# Side-chain replacements in a minibinder against a bacterial DUF3261 protein

## The starting interface

The starting design was a 67-residue minibinder that laid two helices across the strands and an adjoining loop of a bacterial DUF3261 domain-containing protein. All structures and binding effects described here were computed, not measured in a laboratory.

Target sequence: MTIRSLFVLLIFLLGGCSSQPAPTAYLDKGTVMALPAPVLATPFYRQQLLTATVGEGAHQLMTVLEADGSQLTLVGLTPTGIRLFRVRYDQQGIATQQLSPLLATGMPPVTQVLADVMLCYWPLASWQPQLPPGWTLRDQGLTRRLRSPDGALVTEIGYQDKGGVREPVSLQQHVFHYRLQLETLSQ

Starting binder sequence: DDEEDNDNTEGLTPAEKFDKRLRKFERLSKRAYRKYLRDLAAGAGSPKKLYEEFMRNVRKAFRDSEQ

A model of the two together, with the target as the first chain:
């Protein structure tokens, strides 16, 4: 009786205190931002080739992003077909799985990859409650811009209109000094 | 990596379909990479041209894996 009562109480206490924080990404070296909920109004699927240019180096990552009404899955692979990581993001939080030791070699944190992709695709309304004080995210035509409180341009996303659908084709990060070219291969 | 190229997804859950697409991409991209390495070793073109062909084949593999 006493031991059983302690187990029941312990289980109740553990279940009652769990509220996992939203995953975060860096906006600059001293500022983090929580990601929006992993939910879009309609089912969402994208297969993309990301080409990251950092200095004179270029790196390529194949991504598969799937989002439904309750969760998001992002898989990163090399062009040679090696799975690097899988991310699942749902109401319980984020779970990141490293699928290859190659992930540890010069890759950005997986949460930063996810943040860039969500920044491209999630509506402004999803981002507004996540922005730190004084930060702005705005769309102007086929461009989305993230600015710090002093007005400095931090991220700029370029879009193309393909058959009535706006697709991201570039992301320039001015603080961490990289550029992504995004090529959507399947949707 | 030795699974058949089977496009039938009837009766699969969404998670199983997702995994099957990834496995198909892995098979197709590995074939493209092996071809690239063979062509490079054979001197079948400039390294830049051969890499561009490899990436065209990877793009095709990625698109085809959705089916």

On helix 1, binder Phe18 rested on target Tyr45, Val64 and Val75, while binder Asp19 and Glu26 formed salt bridges with target Arg83. Helix 2 ran from target Gln60 and Pro79, past Leu49, Met62 and Leu185, to Tyr45 and Ser186. Each step applied one or two replacements to the template, meaning the best design so far, and was compared with it.

## The end of helix 2 and the start of helix 1

Step 1 made Glu66Arg at the end of helix 2, where the glutamate lay against target Tyr45 and Ser186. The predicted outcome was a far tighter binder, which became the template. The arginine kept both contacts and reached target Gln47, which also gained a hydrogen bond to the backbone of binder Phe62. The longer side chain may have seated this end of the helix better on the strand.

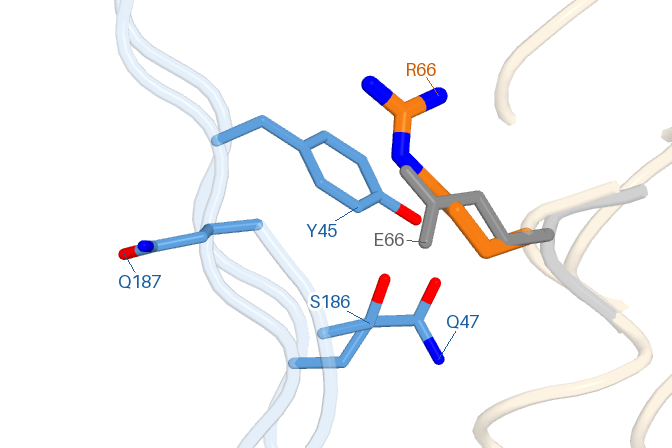
Glu66Arg beside target Tyr45, Gln47 and Ser186, with the old side chain in gray, the new one in orange and target residues in blue. Only one of the repeated predictions is pictured each time, with dashes for its possible hydrogen bonds; the description keeps to bonds found in a majority of the models.

Step 2 combined Pro14Tyr and Leu22Tyr in helix 1. The proline had no steady target contact, whereas the leucine touched target Val64, Val75 and Arg83. Following these replacements, the target was predicted to be bound far worse than by the template. The variant could not be placed reliably. Crowding by a ring at binder position 22 was plausible, though neither replacement was tested alone.

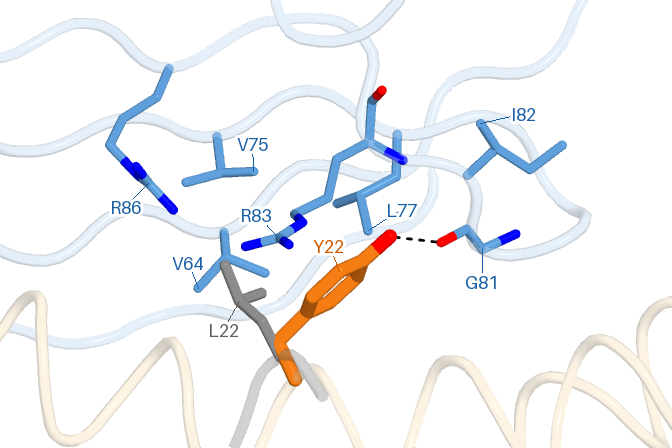
Leu22Tyr among target Val64, Val75, Leu77 and Arg83.

## Helix 2 along the target strands

Step 3, Met55Ser, replaced a methionine lying against target Leu49 and Pro79. The net result was much poorer predicted binding. No dependable bound arrangement emerged, and a small polar serine probably could not cover these nonpolar residues.

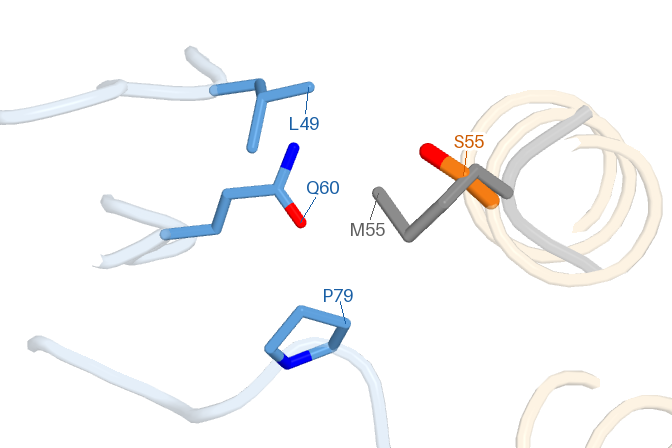
Met55Ser laid onto the template's pose, with target Leu49, Gln60 and Pro79.

Step 4 made Phe62Leu, where the ring contacted target Gln47, Gln48, Met62, Thr63, Val64 and Leu185. With leucine there, the binder's affinity was expected to fall steeply. Its position on the target became uncertain, suggesting that this particular template relied on the ring's broad coverage.

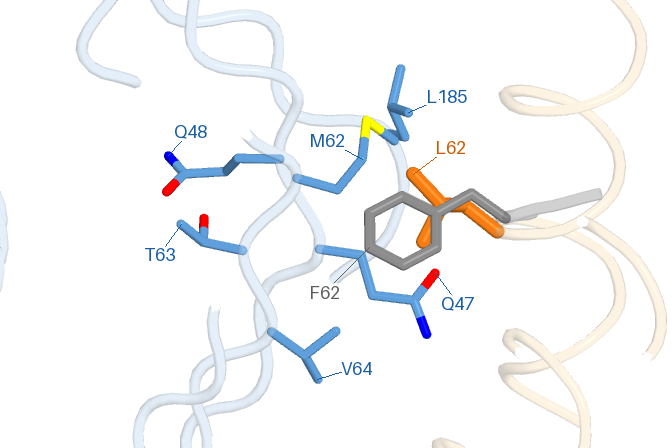
Phe62Leu against target Gln47, Met62, Val64 and Leu185.

Step 5, Arg63Asp, changed a residue resting on target Leu185. It left the modelled hold much looser than the template's, with no well-defined complex. Aspartate lacks arginine's long aliphatic stem, and its charge may have been repelled by nearby target Glu183.

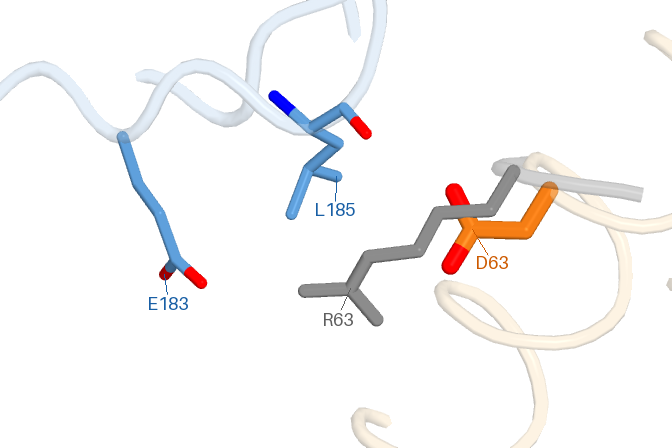
Arg63Asp laid onto the template's pose, with target Glu183 and Leu185.

Step 6 paired Phe62Asn with Arg66Trp, replacing the ring over target Met62 and Val64 and the arginine along target Tyr45, Gln47 and Ser186. The computed outcome was a far looser binder whose contacts could not be assigned. A polar amide on a largely nonpolar patch, a bulky indole at the helix end, or both could have been responsible.

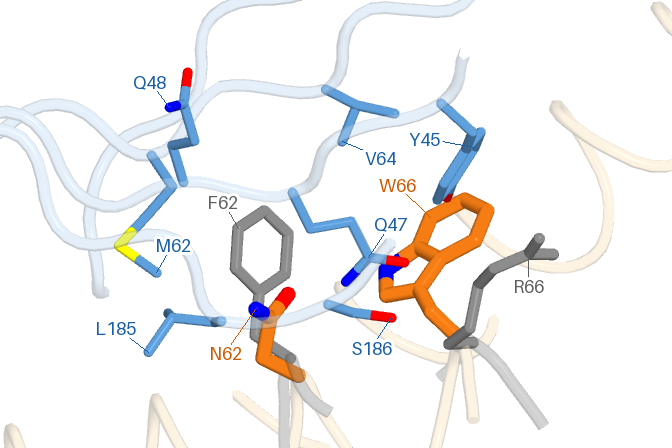
Phe62Asn and Arg66Trp near target Tyr45, Gln47, Met62 and Ser186.

## The middle of helix 1 and its helix 2 neighbours

Step 7 combined Glu26Asn and Arg63Ser. The glutamate touched target Gly81 and paired with target Arg83, while the arginine lay on target Leu185. After these replacements, the target was expected to be bound far less well. No reliable placement was found, so the cost of removing the acid could not be separated from that of shortening the arginine.

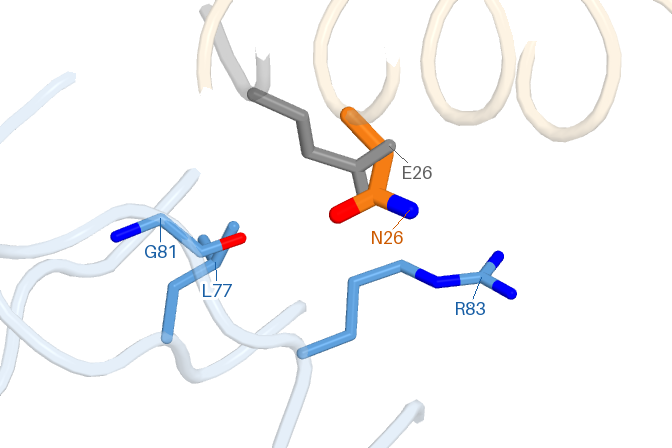
Glu26Asn beside target Leu77, Gly81 and Arg83.

Step 8 made Phe25Glu and Phe62Met. Binder Phe25 covered target Met62, Leu77 and Gly81, and binder Phe62 met the same methionine from helix 2. The overall prediction was much poorer binding, without a settled binding mode. Placing a carboxylate on a nonpolar surface was a likely penalty, although removing the second ring may also have mattered.

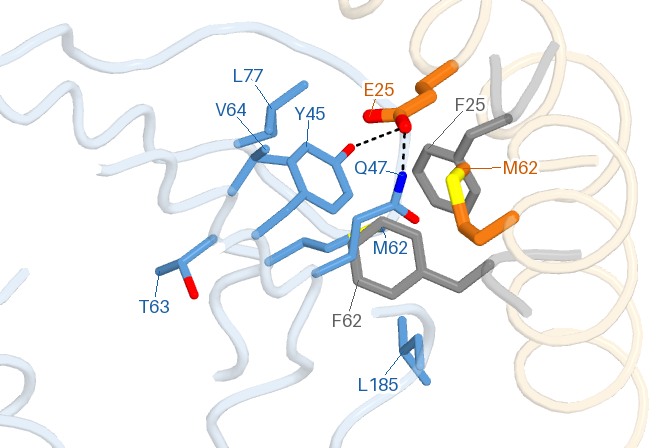
Phe62Met and Phe25Glu around target Met62, Val64, Leu77 and Leu185.

Step 9 joined Asp19Gln, at a residue only grazing target Arg83 in this template, to Phe25Tyr over target Met62 and Leu77. A binder carrying both was expected to lose much of its affinity. Its contacts were unresolved. The added hydroxyl may have fitted poorly on the nonpolar patch, or the lost charge may have reduced attraction to the target's arginines.

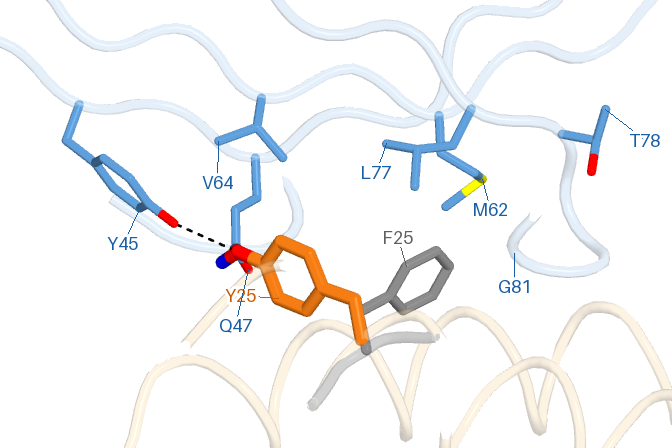
Phe25Tyr near target Met62, Val64, Leu77 and Gly81.

Step 10 combined Phe25Val, at the ring over target Met62 and Leu77, with Lys30Arg, at a lysine that brushed target Thr80. The pair left the predicted hold tighter, and both replacements entered the template. The valine made no steady target contact, the arginine still only brushed Thr80, and binder Ser29 lost its hydrogen bonds to the backbone of target Thr80 and Gly81. These contacts did not explain the gain.

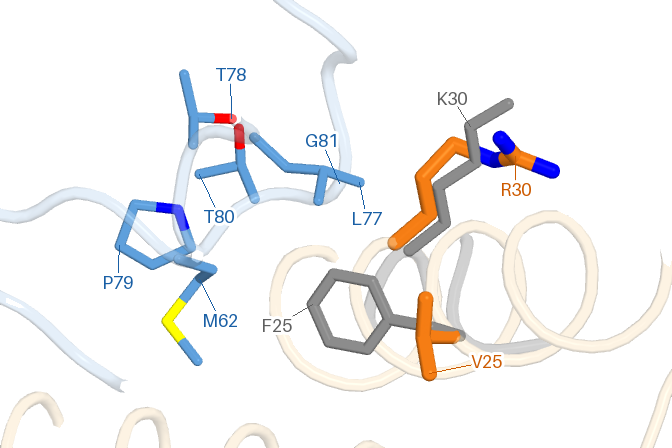
Phe25Val and Lys30Arg with target Met62, Leu77, Thr80 and Gly81.

Step 11 made Val25Leu and Phe62Leu. The valine lacked a steady partner, while the phenylalanine now touched target Gln47, Met62 and Leu185. The modelled outcome was a tighter binder, which became the template.

Binder Leu25 reached target Met62. Binder Leu62 kept the ring's partners, added target Gln48 and Leu49, and hydrogen-bonded through its backbone to target Gln47 and Ser186. Binder Met55 and Arg59 also gained contact with target Gln60 and Leu49, respectively. Because Phe62Leu alone had fared badly in step 4, its effect appeared to depend on its surroundings. Two leucines may have let the helices settle together around target Met62.

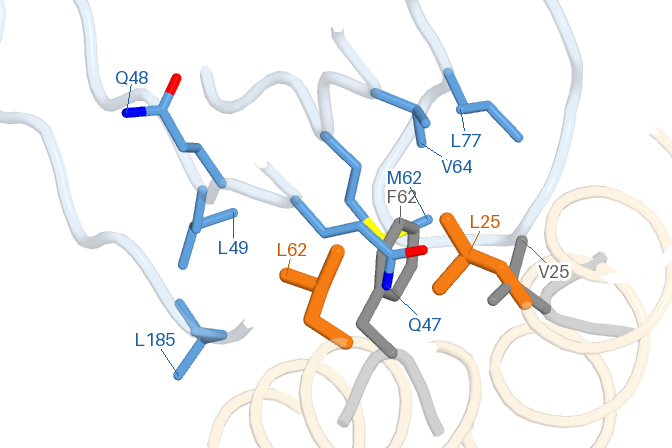
Phe62Leu and Val25Leu around target Gln47, Leu49, Met62 and Leu77.

## Helix 2 near target Glu183, Pro79 and Gln60

Step 12 paired Pro14Ala with Arg59Met. The proline skimmed target Glu66, and the arginine lay on target Leu49 and Leu185 while forming a salt bridge with target Glu183. Following the change, the target was predicted to be bound worse than by the template.

The alanine remained marginal, and the methionine touched target Leu49 and Glu183 without a charge pair. Binder Leu62 lost its hydrogen bond to target Gln47 and its contacts with Gln48 and Leu49, although binder Arg66 gained a hydrogen bond to the backbone of target Ser186. The missing salt bridge was a likely cause, but was not isolated.

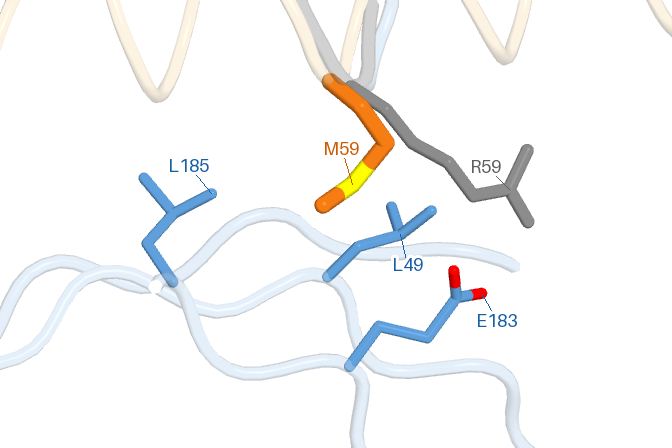
Arg59Met beside target Leu49, Glu183 and Leu185.

Step 13 combined Phe54Gln, at a ring on target Pro79 and Thr80, with Arg59Lys, at the partner of target Glu183. On balance, predicted binding was about the same, and the template was retained. The glutamine scarcely reached Pro79, but the lysine preserved the salt bridge and the contacts with target Leu49 and Leu185. This suggested that a positive charge at binder position 59 mattered more than a ring at 54.

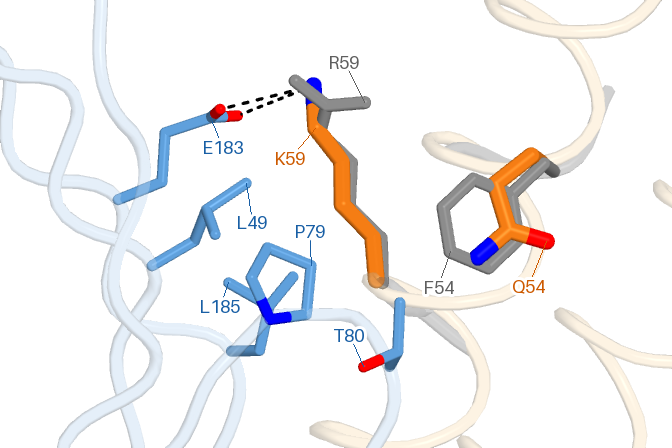
Arg59Lys and Phe54Gln with target Leu49, Pro79, Thr80 and Glu183.

Step 14 made Tyr51Phe and Leu62Ile. The tyrosine hydrogen-bonded to target Gln60, and the leucine sat among target Gln47, Gln48, Leu49, Met62 and Leu185. With both replacements, affinity was expected to hold roughly steady, and neither was carried forward. The bonds to target Gln60 and Ser186 and the contact with Gln48 disappeared, while binder Ser29 gained contact with target Met62. Isoleucine probably preserved enough nonpolar packing to stand in for leucine.

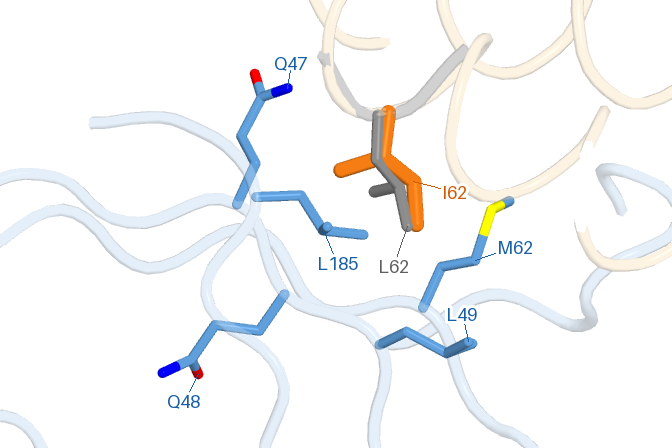
Leu62Ile among target Gln47, Gln48, Leu49, Met62 and Leu185.

## Around target Tyr45 and Arg83

Step 15 combined Arg21Trp and Arg30Gln in helix 1. The first arginine lay against target Tyr45, and the second lightly touched target Thr80 and Gly81. The pair left the computed hold far looser, with no trustworthy placement. The rigid indole may have fitted badly beside Tyr45, though the loss of two positive charges could also have contributed.

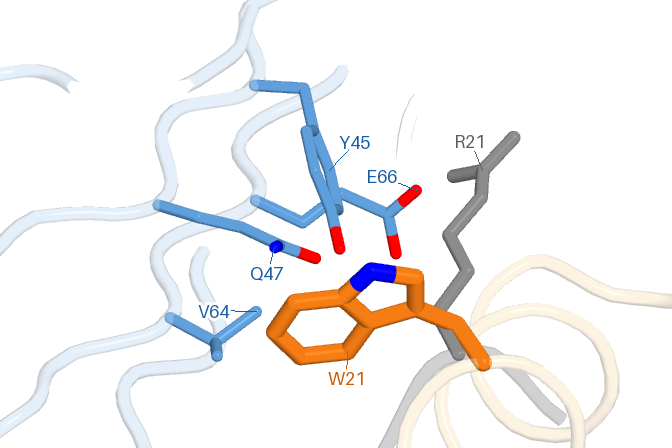
Arg21Trp laid onto the template's pose, with target Tyr45, Gln47, Val64 and Glu66.

Step 16 made Leu25Trp and Arg66Tyr. The leucine touched target Met62, while the arginine lay along target Tyr45, Ser186 and Gln187 and hydrogen-bonded to the backbone of the last. The predicted outcome was a much looser binder, and no clear complex emerged. Tryptophan may have overfilled the space near target Met62, and tyrosine may have lacked arginine's flexible reach.

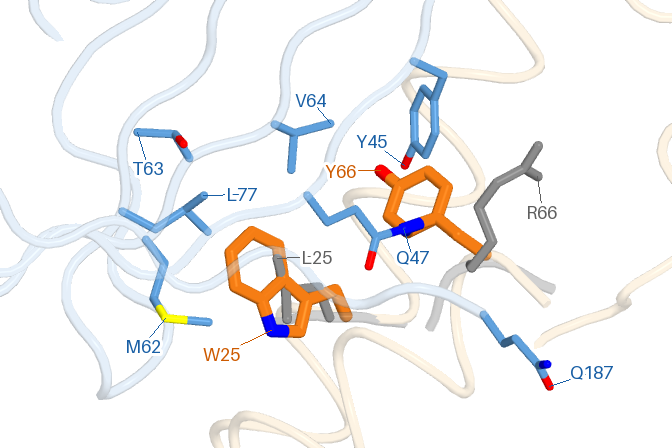
Arg66Tyr and Leu25Trp near target Tyr45, Met62, Leu77 and Gln187.

Step 17 paired Arg23Tyr with Glu26Thr. The arginine only just reached target Arg83, with which the glutamate formed a salt bridge. After these replacements, the target was predicted to be bound about as well as by the template, which stayed unchanged. The threonine made only faint contacts, but the tyrosine lay against target Arg83, and binder Ser29 and Arg30 settled onto target Met62 and Gly81, respectively. The added packing may have offset the lost salt bridge.

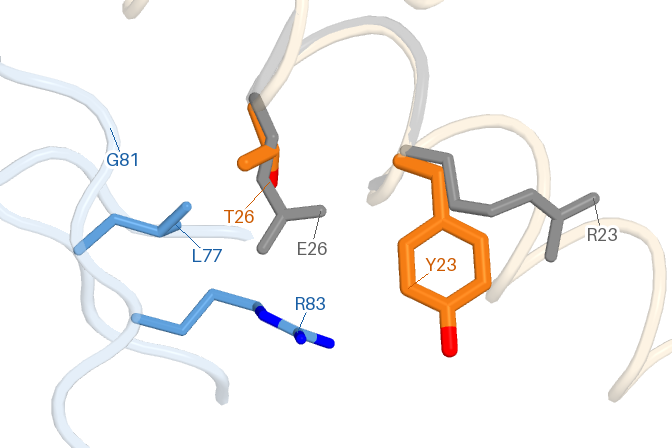
Glu26Thr and Arg23Tyr beside target Leu77, Gly81 and Arg83.

## The interface as a whole

The best design was the template from step 11, which differed from the start by Phe25Leu, Lys30Arg, Phe62Leu and Glu66Arg. It was predicted to bind far better than the starting design, and its interface was modelled with confidence.

Final binder sequence: DDEEDNDNTEGLTPAEKFDKRLRKLERLSRRAYRKYLRDLAAGAGSPKKLYEEFMRNVRKALRDSRQ

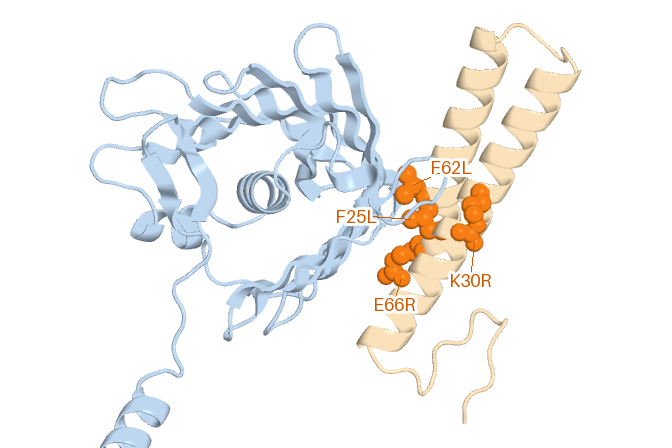
The final complex, with the target in pale blue, the binder in pale orange and side chains that differ from the start as orange spheres.

The predictions favored a nonpolar centre of moderate bulk. Binder leucines at 25 and 62 shared target Met62, and isoleucine was tolerated at binder position 62. These two positions seemed best chosen together, since Leu62 fared badly in a template bearing Phe25. Binder Met55 covered target Leu49 and Pro79, and binder Phe18, Leu22 and Val58 extended the nonpolar face, although Phe18 and Val58 were never varied.

Along the latter part of helix 2, the predictions favored long, positively charged side chains: arginine at 66 beside target Tyr45 and Ser186, arginine at 63 on target Leu185, and arginine or lysine at 59 opposite target Glu183. On helix 1, binder Arg21 also lay against target Tyr45. The binder's Tyr51 hydroxyl, Phe54 ring and Glu26 salt bridge could each be given up in at least one pairing at little predicted cost.

The clearest choices to avoid were serine at binder position 55 and an acid at 63 or 66. On the weaker evidence of paired replacements, the predictions also disfavored tyrosine or tryptophan where tried at binder positions 21, 22, 25 and 66, glutamate at 25, asparagine at 62 and uncharged methionine at 59.